User: The target is the bacterial chaperone NapD: MNISSIVVKTRPEHLDAVKASLAGVDLCDLHFSDELGRIVVTVEGTDDADETAKLKIIQALPHVIGADFSYTYSGDEQE

The starting binder is this nanobody, numbered sequentially: QVQLQESGGGLVMTGGSLRLSCAVSGRTSSIFSVAWFRQAPGKEREFVSGMFVRIPLTYSADSVKDRFTISRDKTKNTVYLQMNSLKPEDTAVYYCAANRPHRHSYLKAVESYDYWGQGTQVTVSS

Modelled complex:
Amino acid sequence: MNISSIVVKTRPEHLDAVKASLAGVDLCDLHFSDELGRIVVTVEGTDDADETAKLKIIQALPHVIGADFSYTYSGDEQE
Amino acid sequence: QVQLQESGGGLVMTGGSLRLSCAVSGRTSSIFSVAWFRQAPGKEREFVSGMFVRIPLTYSADSVKDRFTISRDKTKNTVYLQMNSLKPEDTAVYYCAANRPHRHSYLKAVESYDYWGQGTQVTVSS
């Protein structure tokens, strides 16, 4: 299992709606958001294809301006 | 496998500045965020300021966000807390903490941090 962080961007007026939509994404946890519409989530995936599919789901959510992977934490570096 | 060592505490006058350092060593590649907490006598440990290791974003308590700045020197694996315009109510032991990416973590909560330093005393006099 890999855990990857994703930075999600939205307009501030849509922040709460995007946070609610992210709560419905499987194996996706929200860790941070700010008043500027920046959101940090993590996704767990079985492989690169699974993580890419989750990124595409997030990119397609209403009001998401952008979403990009920032880092992948490999299983070797986790407990 | 992750060790945190704070330094830079001391006595400073009201209105003064101080920079705290947190040296991070060990298996640092798994660290998701690093944060500063503080504990005044008779109070619970409270969140001060934090940052992500791999994302250029920081987060701070409202009470300090205009006065304290968190930053990192990647080449030295050191996280800093620059404290300006210090007040007597900032007097506390300051702790550096780090975590791994966890399911369901809340980054301002003490419970979300896996590794802790021993603390450094900051005393702000009138």

Expert: All structures here, and all gains, losses and neutral effects, are computed rather than measured.

User: Binder F32, in CDR1, rests against target H31, V40, T42 and Y73, and L57, in CDR2, against target F32 and R38. Does F32G/L57V enhance binding?

Expert: No, predicted binding falls sharply. No reliable complex emerges, so new contacts are unknown. Both changes remove nonpolar bulk, which may leave the interface underfilled.

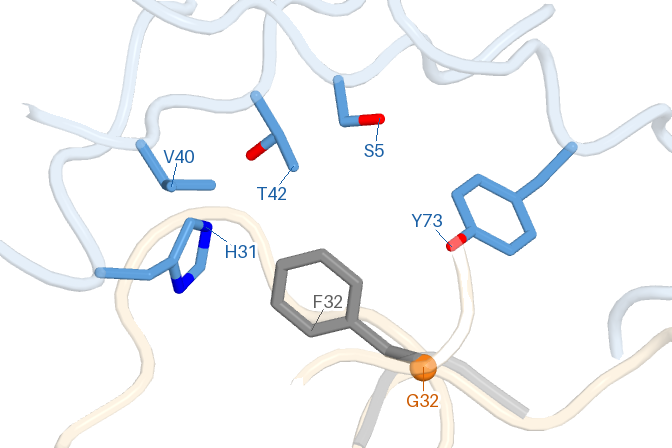
F32G laid onto the starting pose, with the old side chain gray, the new residue orange, and target S5, H31, V40, T42 and Y73 blue. These views use one predicted model apiece and draw its polar contacts as dashes; some don't hold up in repeat predictions, and the text doesn't count them.

User: L57I alone alters that contact with target F32 and R38. Is it affinity-enhancing, affinity-reducing or neutral?

Expert: Affinity-enhancing, by prediction, and it becomes the running best. I57 keeps both partners, perhaps fitting better through its different branching. In CDR3, L107 shifts from target H31 to F32, and hydrogen bonds to target D29 and H31 disappear.

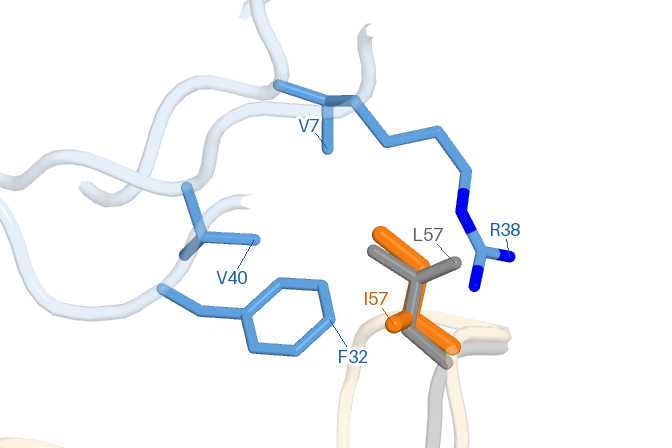
L57I beside target V7, F32, R38 and V40.

User: Binder S33, in CDR1, has no steady partner, and R54, in CDR2, touches target Y71. Should S33A/R54H be avoided?

Expert: No, it boosts predicted binding, and both changes carry forward. A33 makes no lasting contact, while H54 meets target Y71 and Y73. Binder I31, S105 and Y106 gain hydrogen bonds to target Y73, H31 and S33, respectively. A ring may suit the tyrosine pair, though A33 could contribute indirectly.

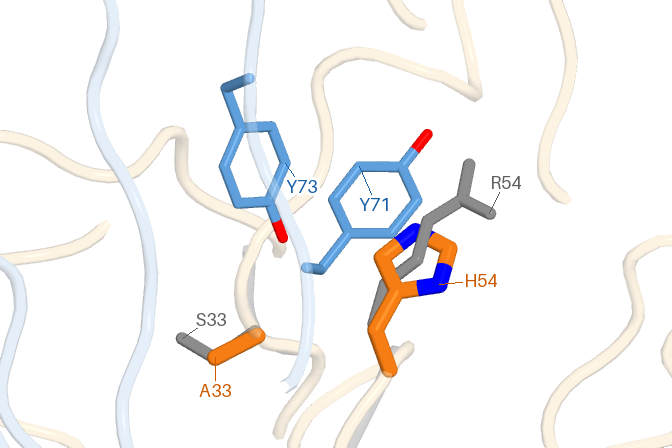
S33A/R54H with target Y71 and Y73.

User: Binder F32 now touches target H31, T42 and Y73, and S105 hydrogen-bonds to target H31. Is F32G/S105A likely to reinforce the interaction?

Expert: No, it is predicted to undermine it severely, leaving no trustworthy binding arrangement. Suspicion falls on F32G, shared with the earlier collapse, but neither mutant isolates it.

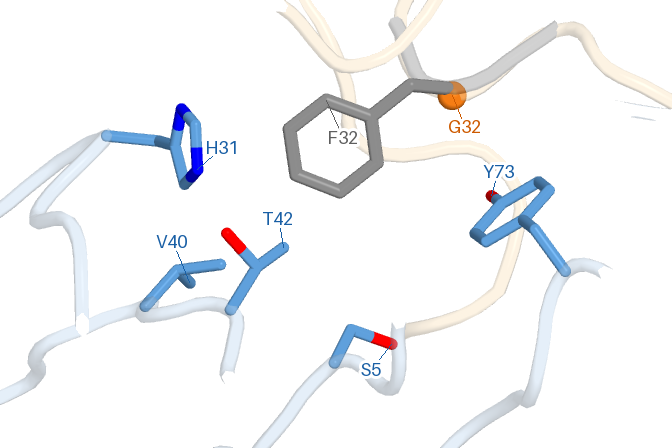
F32G laid onto the running best's pose, near target S5, H31, V40, T42 and Y73.

User: Is F32L, replacing that same binder ring, tolerated without loss of affinity?

Expert: Yes, predicted affinity is about unchanged, so the running best stays. L32 retains only target H31, and binder S105 and Y106 each lose a hydrogen bond. A medium-sized nonpolar side chain apparently suffices.

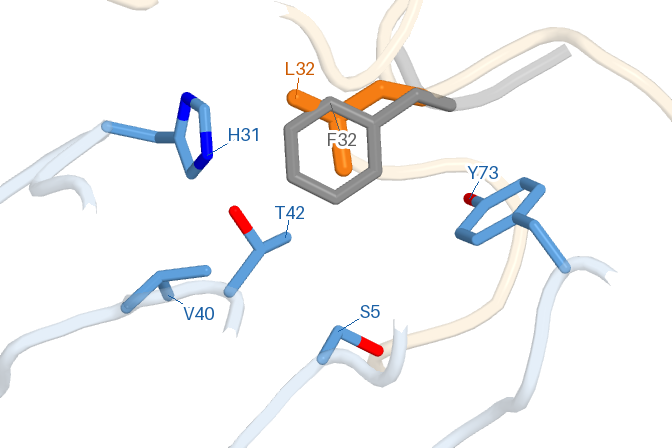
F32L with target S5, H31, V40, T42 and Y73.

User: Binder T58, in CDR2, only grazes target R38. What would you expect from T58D?

Expert: Expect roughly unchanged binding, and the change is not kept. D58 hydrogen-bonds to target R38 through its backbone, with no salt bridge, so the charge seems to add little.

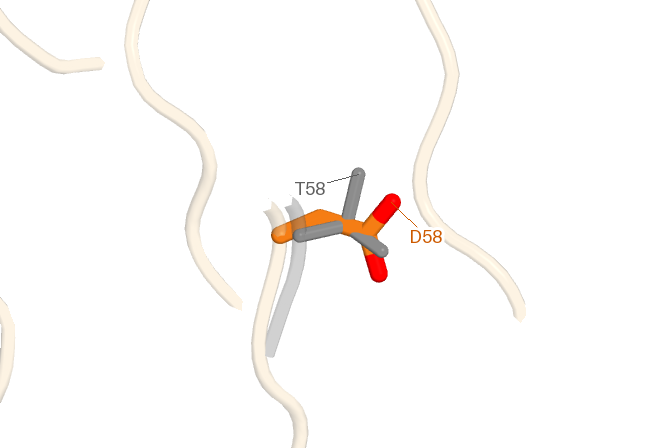
T58D, with no target residue close enough to draw.

User: Binder I55, in CDR2, touches target V7 and V40. Y106, in CDR3, lies along target L30, H31 and F32 and hydrogen-bonds to the target's S33 backbone. Does I55L/Y106W enhance binding?

Expert: No, it reduces predicted binding. Both positions keep their packing and L55 adds target S70, but the bond to target S33 goes, as does one from binder S105 to target H31. Either replacement may fit awkwardly; the contacts don't say which.

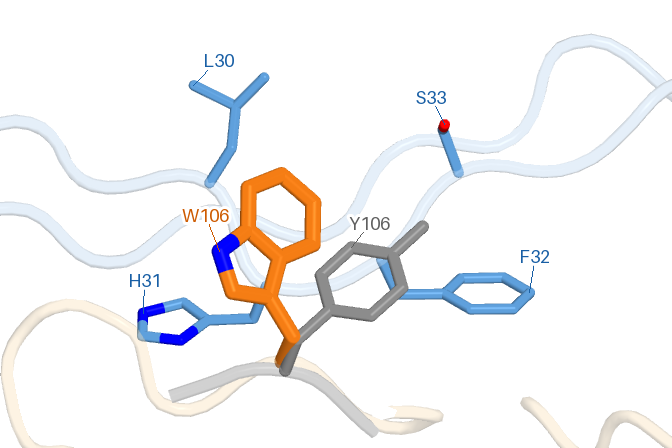
Y106W beside target L30, H31, F32 and S33.

User: Binder Y59, in CDR2, contacts target F32 and D34. L107 touches target F32 and pairs backbones with target H31. How would you classify Y59E/L107F?

Expert: Neutral in the predictions, and not adopted. E59 holds only target F32, while F107 preserves both of leucine's contacts. Backbone pairing needs no particular side chain, which may explain some of the tolerance.

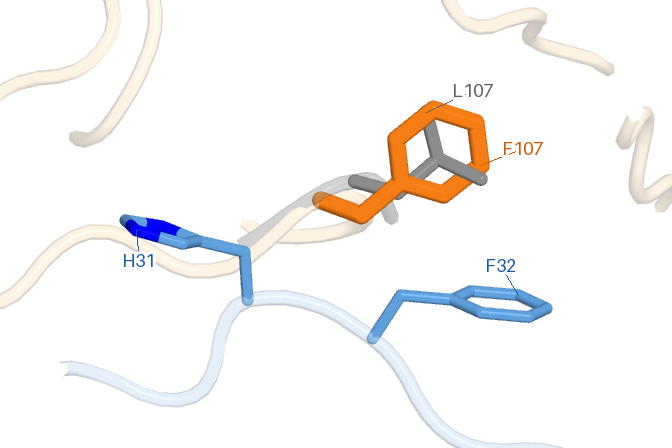
L107F with target H31 and F32.

User: Y106L replaces the binder ring lying along target L30 to S33. Should it be avoided?

Expert: Not necessarily; it is computed to be neutral, leaving the running best in place. L106 merely brushes target L30 and H31, so tyrosine's hydrogen bond appears dispensable. New packing of binder F32 against target V40, and I55 against target S70, may compensate.

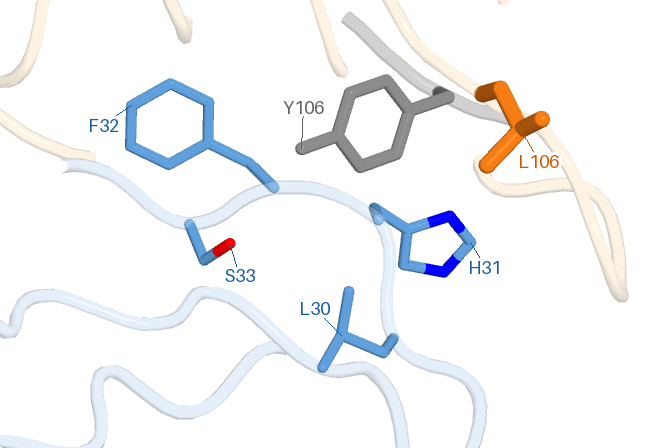
Y106L near target L30, H31, F32 and S33.

User: Binder R103, in CDR3, leans on target D29. Is R103K likely to reinforce the interaction?

Expert: No, the prediction leaves it as is, and arginine stays. K103 still meets target D29, plausibly because it remains positive. Binder S105 and Y106 lose some contacts without evident cost.

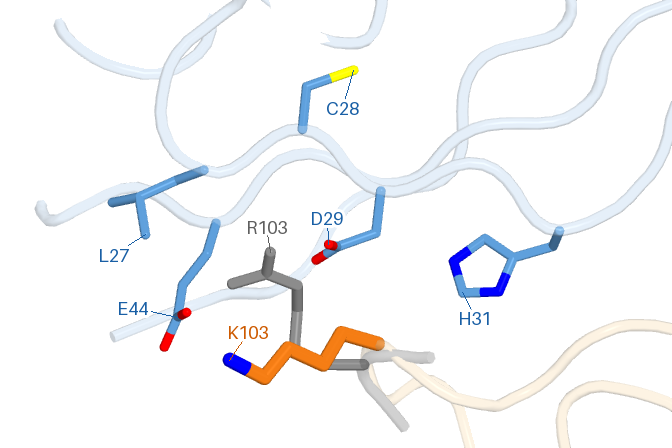
R103K among target L27, C28, D29, H31 and E44.

User: In CDR1, the I31 backbone hydrogen-bonds to target Y73, and binder F32 touches target H31, T42 and Y73. Is I31Y/F32Y tolerated?

Expert: No, much of the predicted affinity is lost. Y31 gives up the backbone bond and only skims target Y71. Y32 hydrogen-bonds to target H31 and touches Y71, leaving T42 and Y73. The added bulk or polarity may displace the loop, through either change.

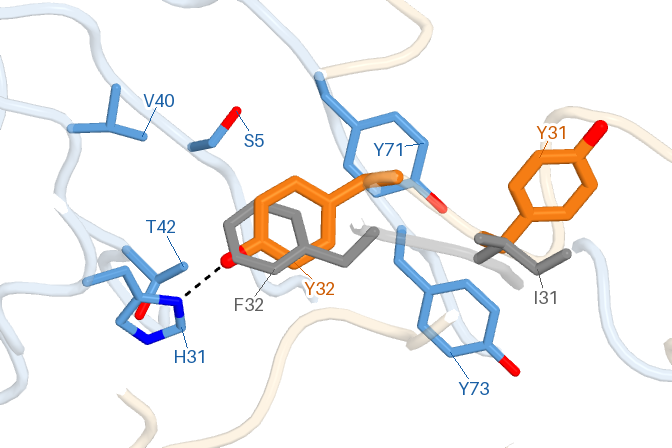
I31Y/F32Y with target H31, V40, T42, Y71 and Y73.

User: Binder I31 has that backbone bond to target Y73, while D114, in CDR3, has no stable contact. What would you expect from I31L/D114N?

Expert: Expect stronger binding, probably; this mutant becomes the running best. L31 keeps the bond, and N114 still lacks a partner. Binder F32 gains target V40 and I55 gains target S70, but neutral mutants show these too, so the contacts don't explain the improvement.

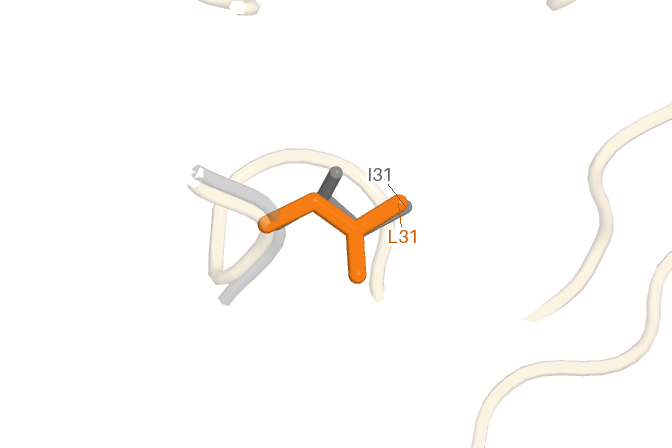
I31L, with no target residue near enough to show.

User: The backbone of binder H104, in CDR3, hydrogen-bonds to target D29. Does H104G enhance binding?

Expert: No, modelled binding is essentially unaltered, and histidine stays. G104 makes the same bond, suggesting the side chain matters little, although binder R103 loses its salt bridge to target D29.

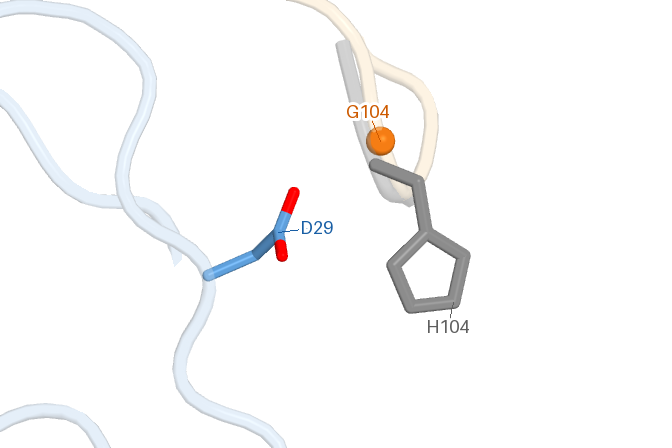
H104G beside target D29.

User: Binder L31 bonds to target Y73, and H54 sits against target Y71 and Y73. How would you classify L31Q/H54L?

Expert: Strongly affinity-reducing, by prediction. Q31 has no steady contact, and L54 scarcely reaches target S70 and Y71. A loosened hold on the tyrosine pair is a plausible cause, though neither change is isolated.

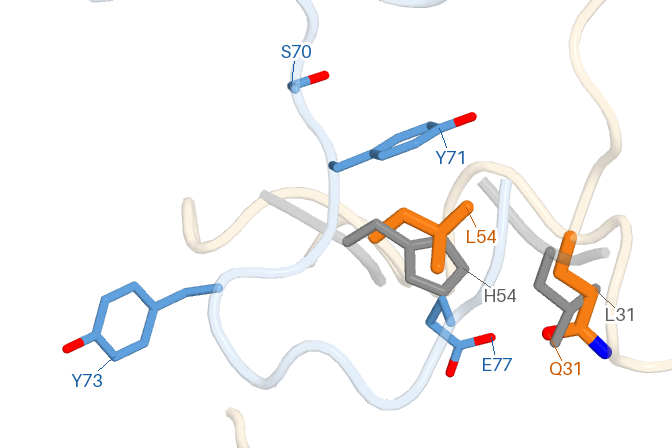
L31Q/H54L with target S70, Y71, Y73 and E77.

User: Binder Y59 touches target F32 and D34, and Y106 spans target L30 to S33. Should Y59I/Y106N be avoided?

Expert: Yes, predicted binding drops. I59 keeps only target F32, and N106 hardly meets target H31. Small, polar asparagine may cover this patch less well than tyrosine or leucine, but I59 could share the blame.

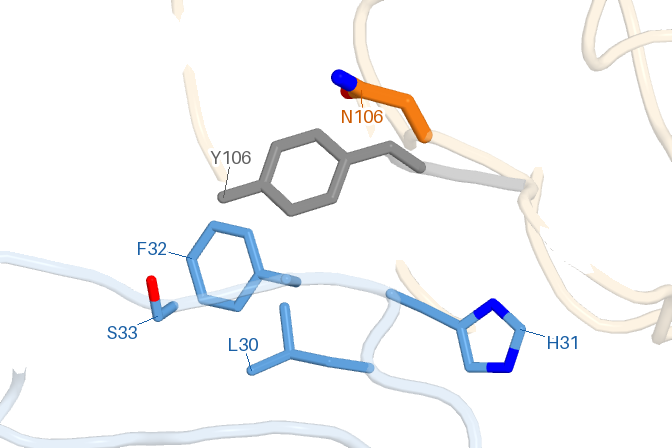
Y106N near target L30, H31, F32 and S33.

User: Binder K108, in CDR3, has no regular partner, unlike Y59 on target F32 and D34. Is Y59R/K108T likely to reinforce the interaction?

Expert: Yes, it is predicted to, making this the running best. R59 retains target F32 and forms a salt bridge with target E35, while T108 stays unengaged. Arginine's length and charge plausibly suit this acidic edge, though T108 may also contribute.

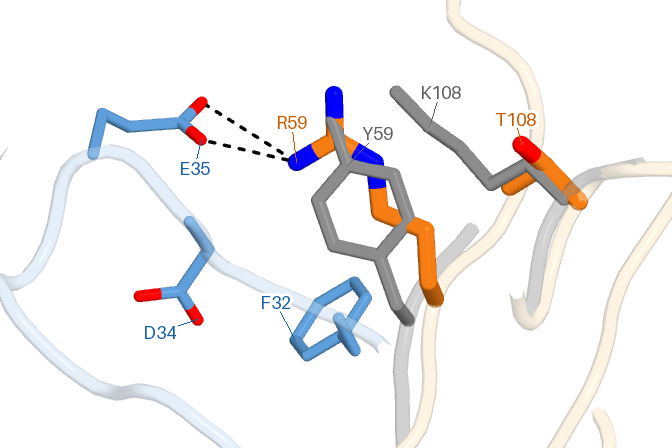
Y59R/K108T with target F32, D34 and E35.

User: Binder R100, in CDR3, rests on target E79. Is R100A tolerated?

Expert: Yes, with computed affinity about unchanged, though it isn't carried forward. A100 loses the contact, suggesting that the target's last residue contributes little.

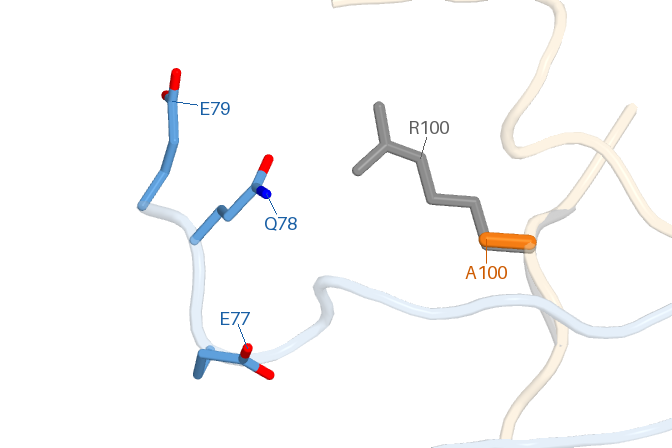
R100A near target E77, Q78 and E79.

User: What would you expect from R100K, at that same contact with target E79?

Expert: Expect much the same binding, so arginine remains. K100 hydrogen-bonds to the target's E79 backbone, but a probably mobile chain end may offer little grip.

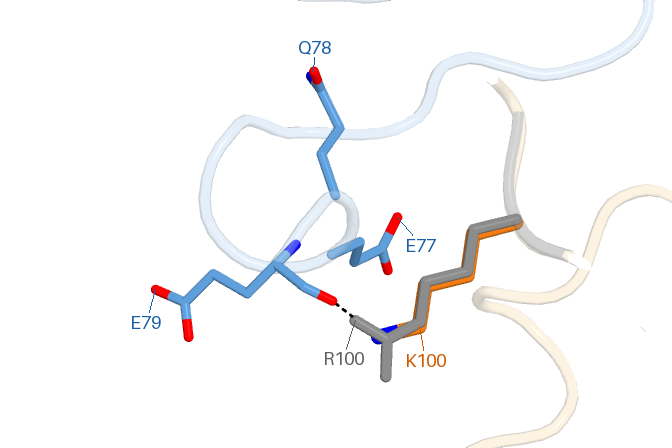
R100K near target E77, Q78 and E79.

User: Which design is best overall?

Expert: The one carrying I31L/S33A/R54H/L57I/Y59R/K108T/D114N, predicted to bind far better than the start, with a confidently modelled interface: QVQLQESGGGLVMTGGSLRLSCAVSGRTSSLFAVAWFRQAPGKEREFVSGMFVHIPITRSADSVKDRFTISRDKTKNTVYLQMNSLKPEDTAVYYCAANRPHRHSYLTAVESYNYWGQGTQVTVSS

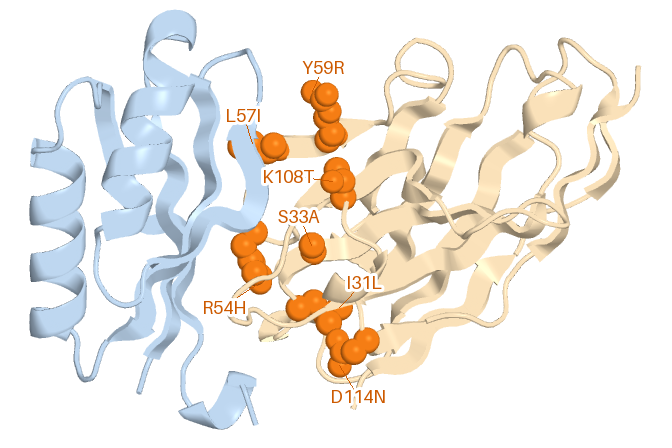
The final complex, with the target pale blue, the binder pale orange and side chains that differ from the start as orange spheres.

User: What does this target want from a binder?

Expert: The predictions favor nonpolar cover across its strands: binder F32 on target H31, T42 and Y73, P101 on target I3 and Y73, and F52, I55 and I57 over target V7, F32 and V40. Isoleucine beats leucine at binder position 57, while leucine can replace binder F32. With support only from paired changes, they also favor H54 against the target's tyrosines, L31 with its backbone bonded to target Y73, and a positive R59 reaching target E35.

CDR3 holds target D29 and H31 largely through backbone bonds from binder positions 104, 105 and 107. It tolerates the replacements tried at 100, 103, 104 and 107, and accepts tyrosine or leucine at 106.

The predictions disfavor mutants containing F32G, along with I31Y/F32Y and L31Q/H54L, and less severely I55L/Y106W and Y59I/Y106N. Above all, they favor preserving the fit around target Y71 and Y73.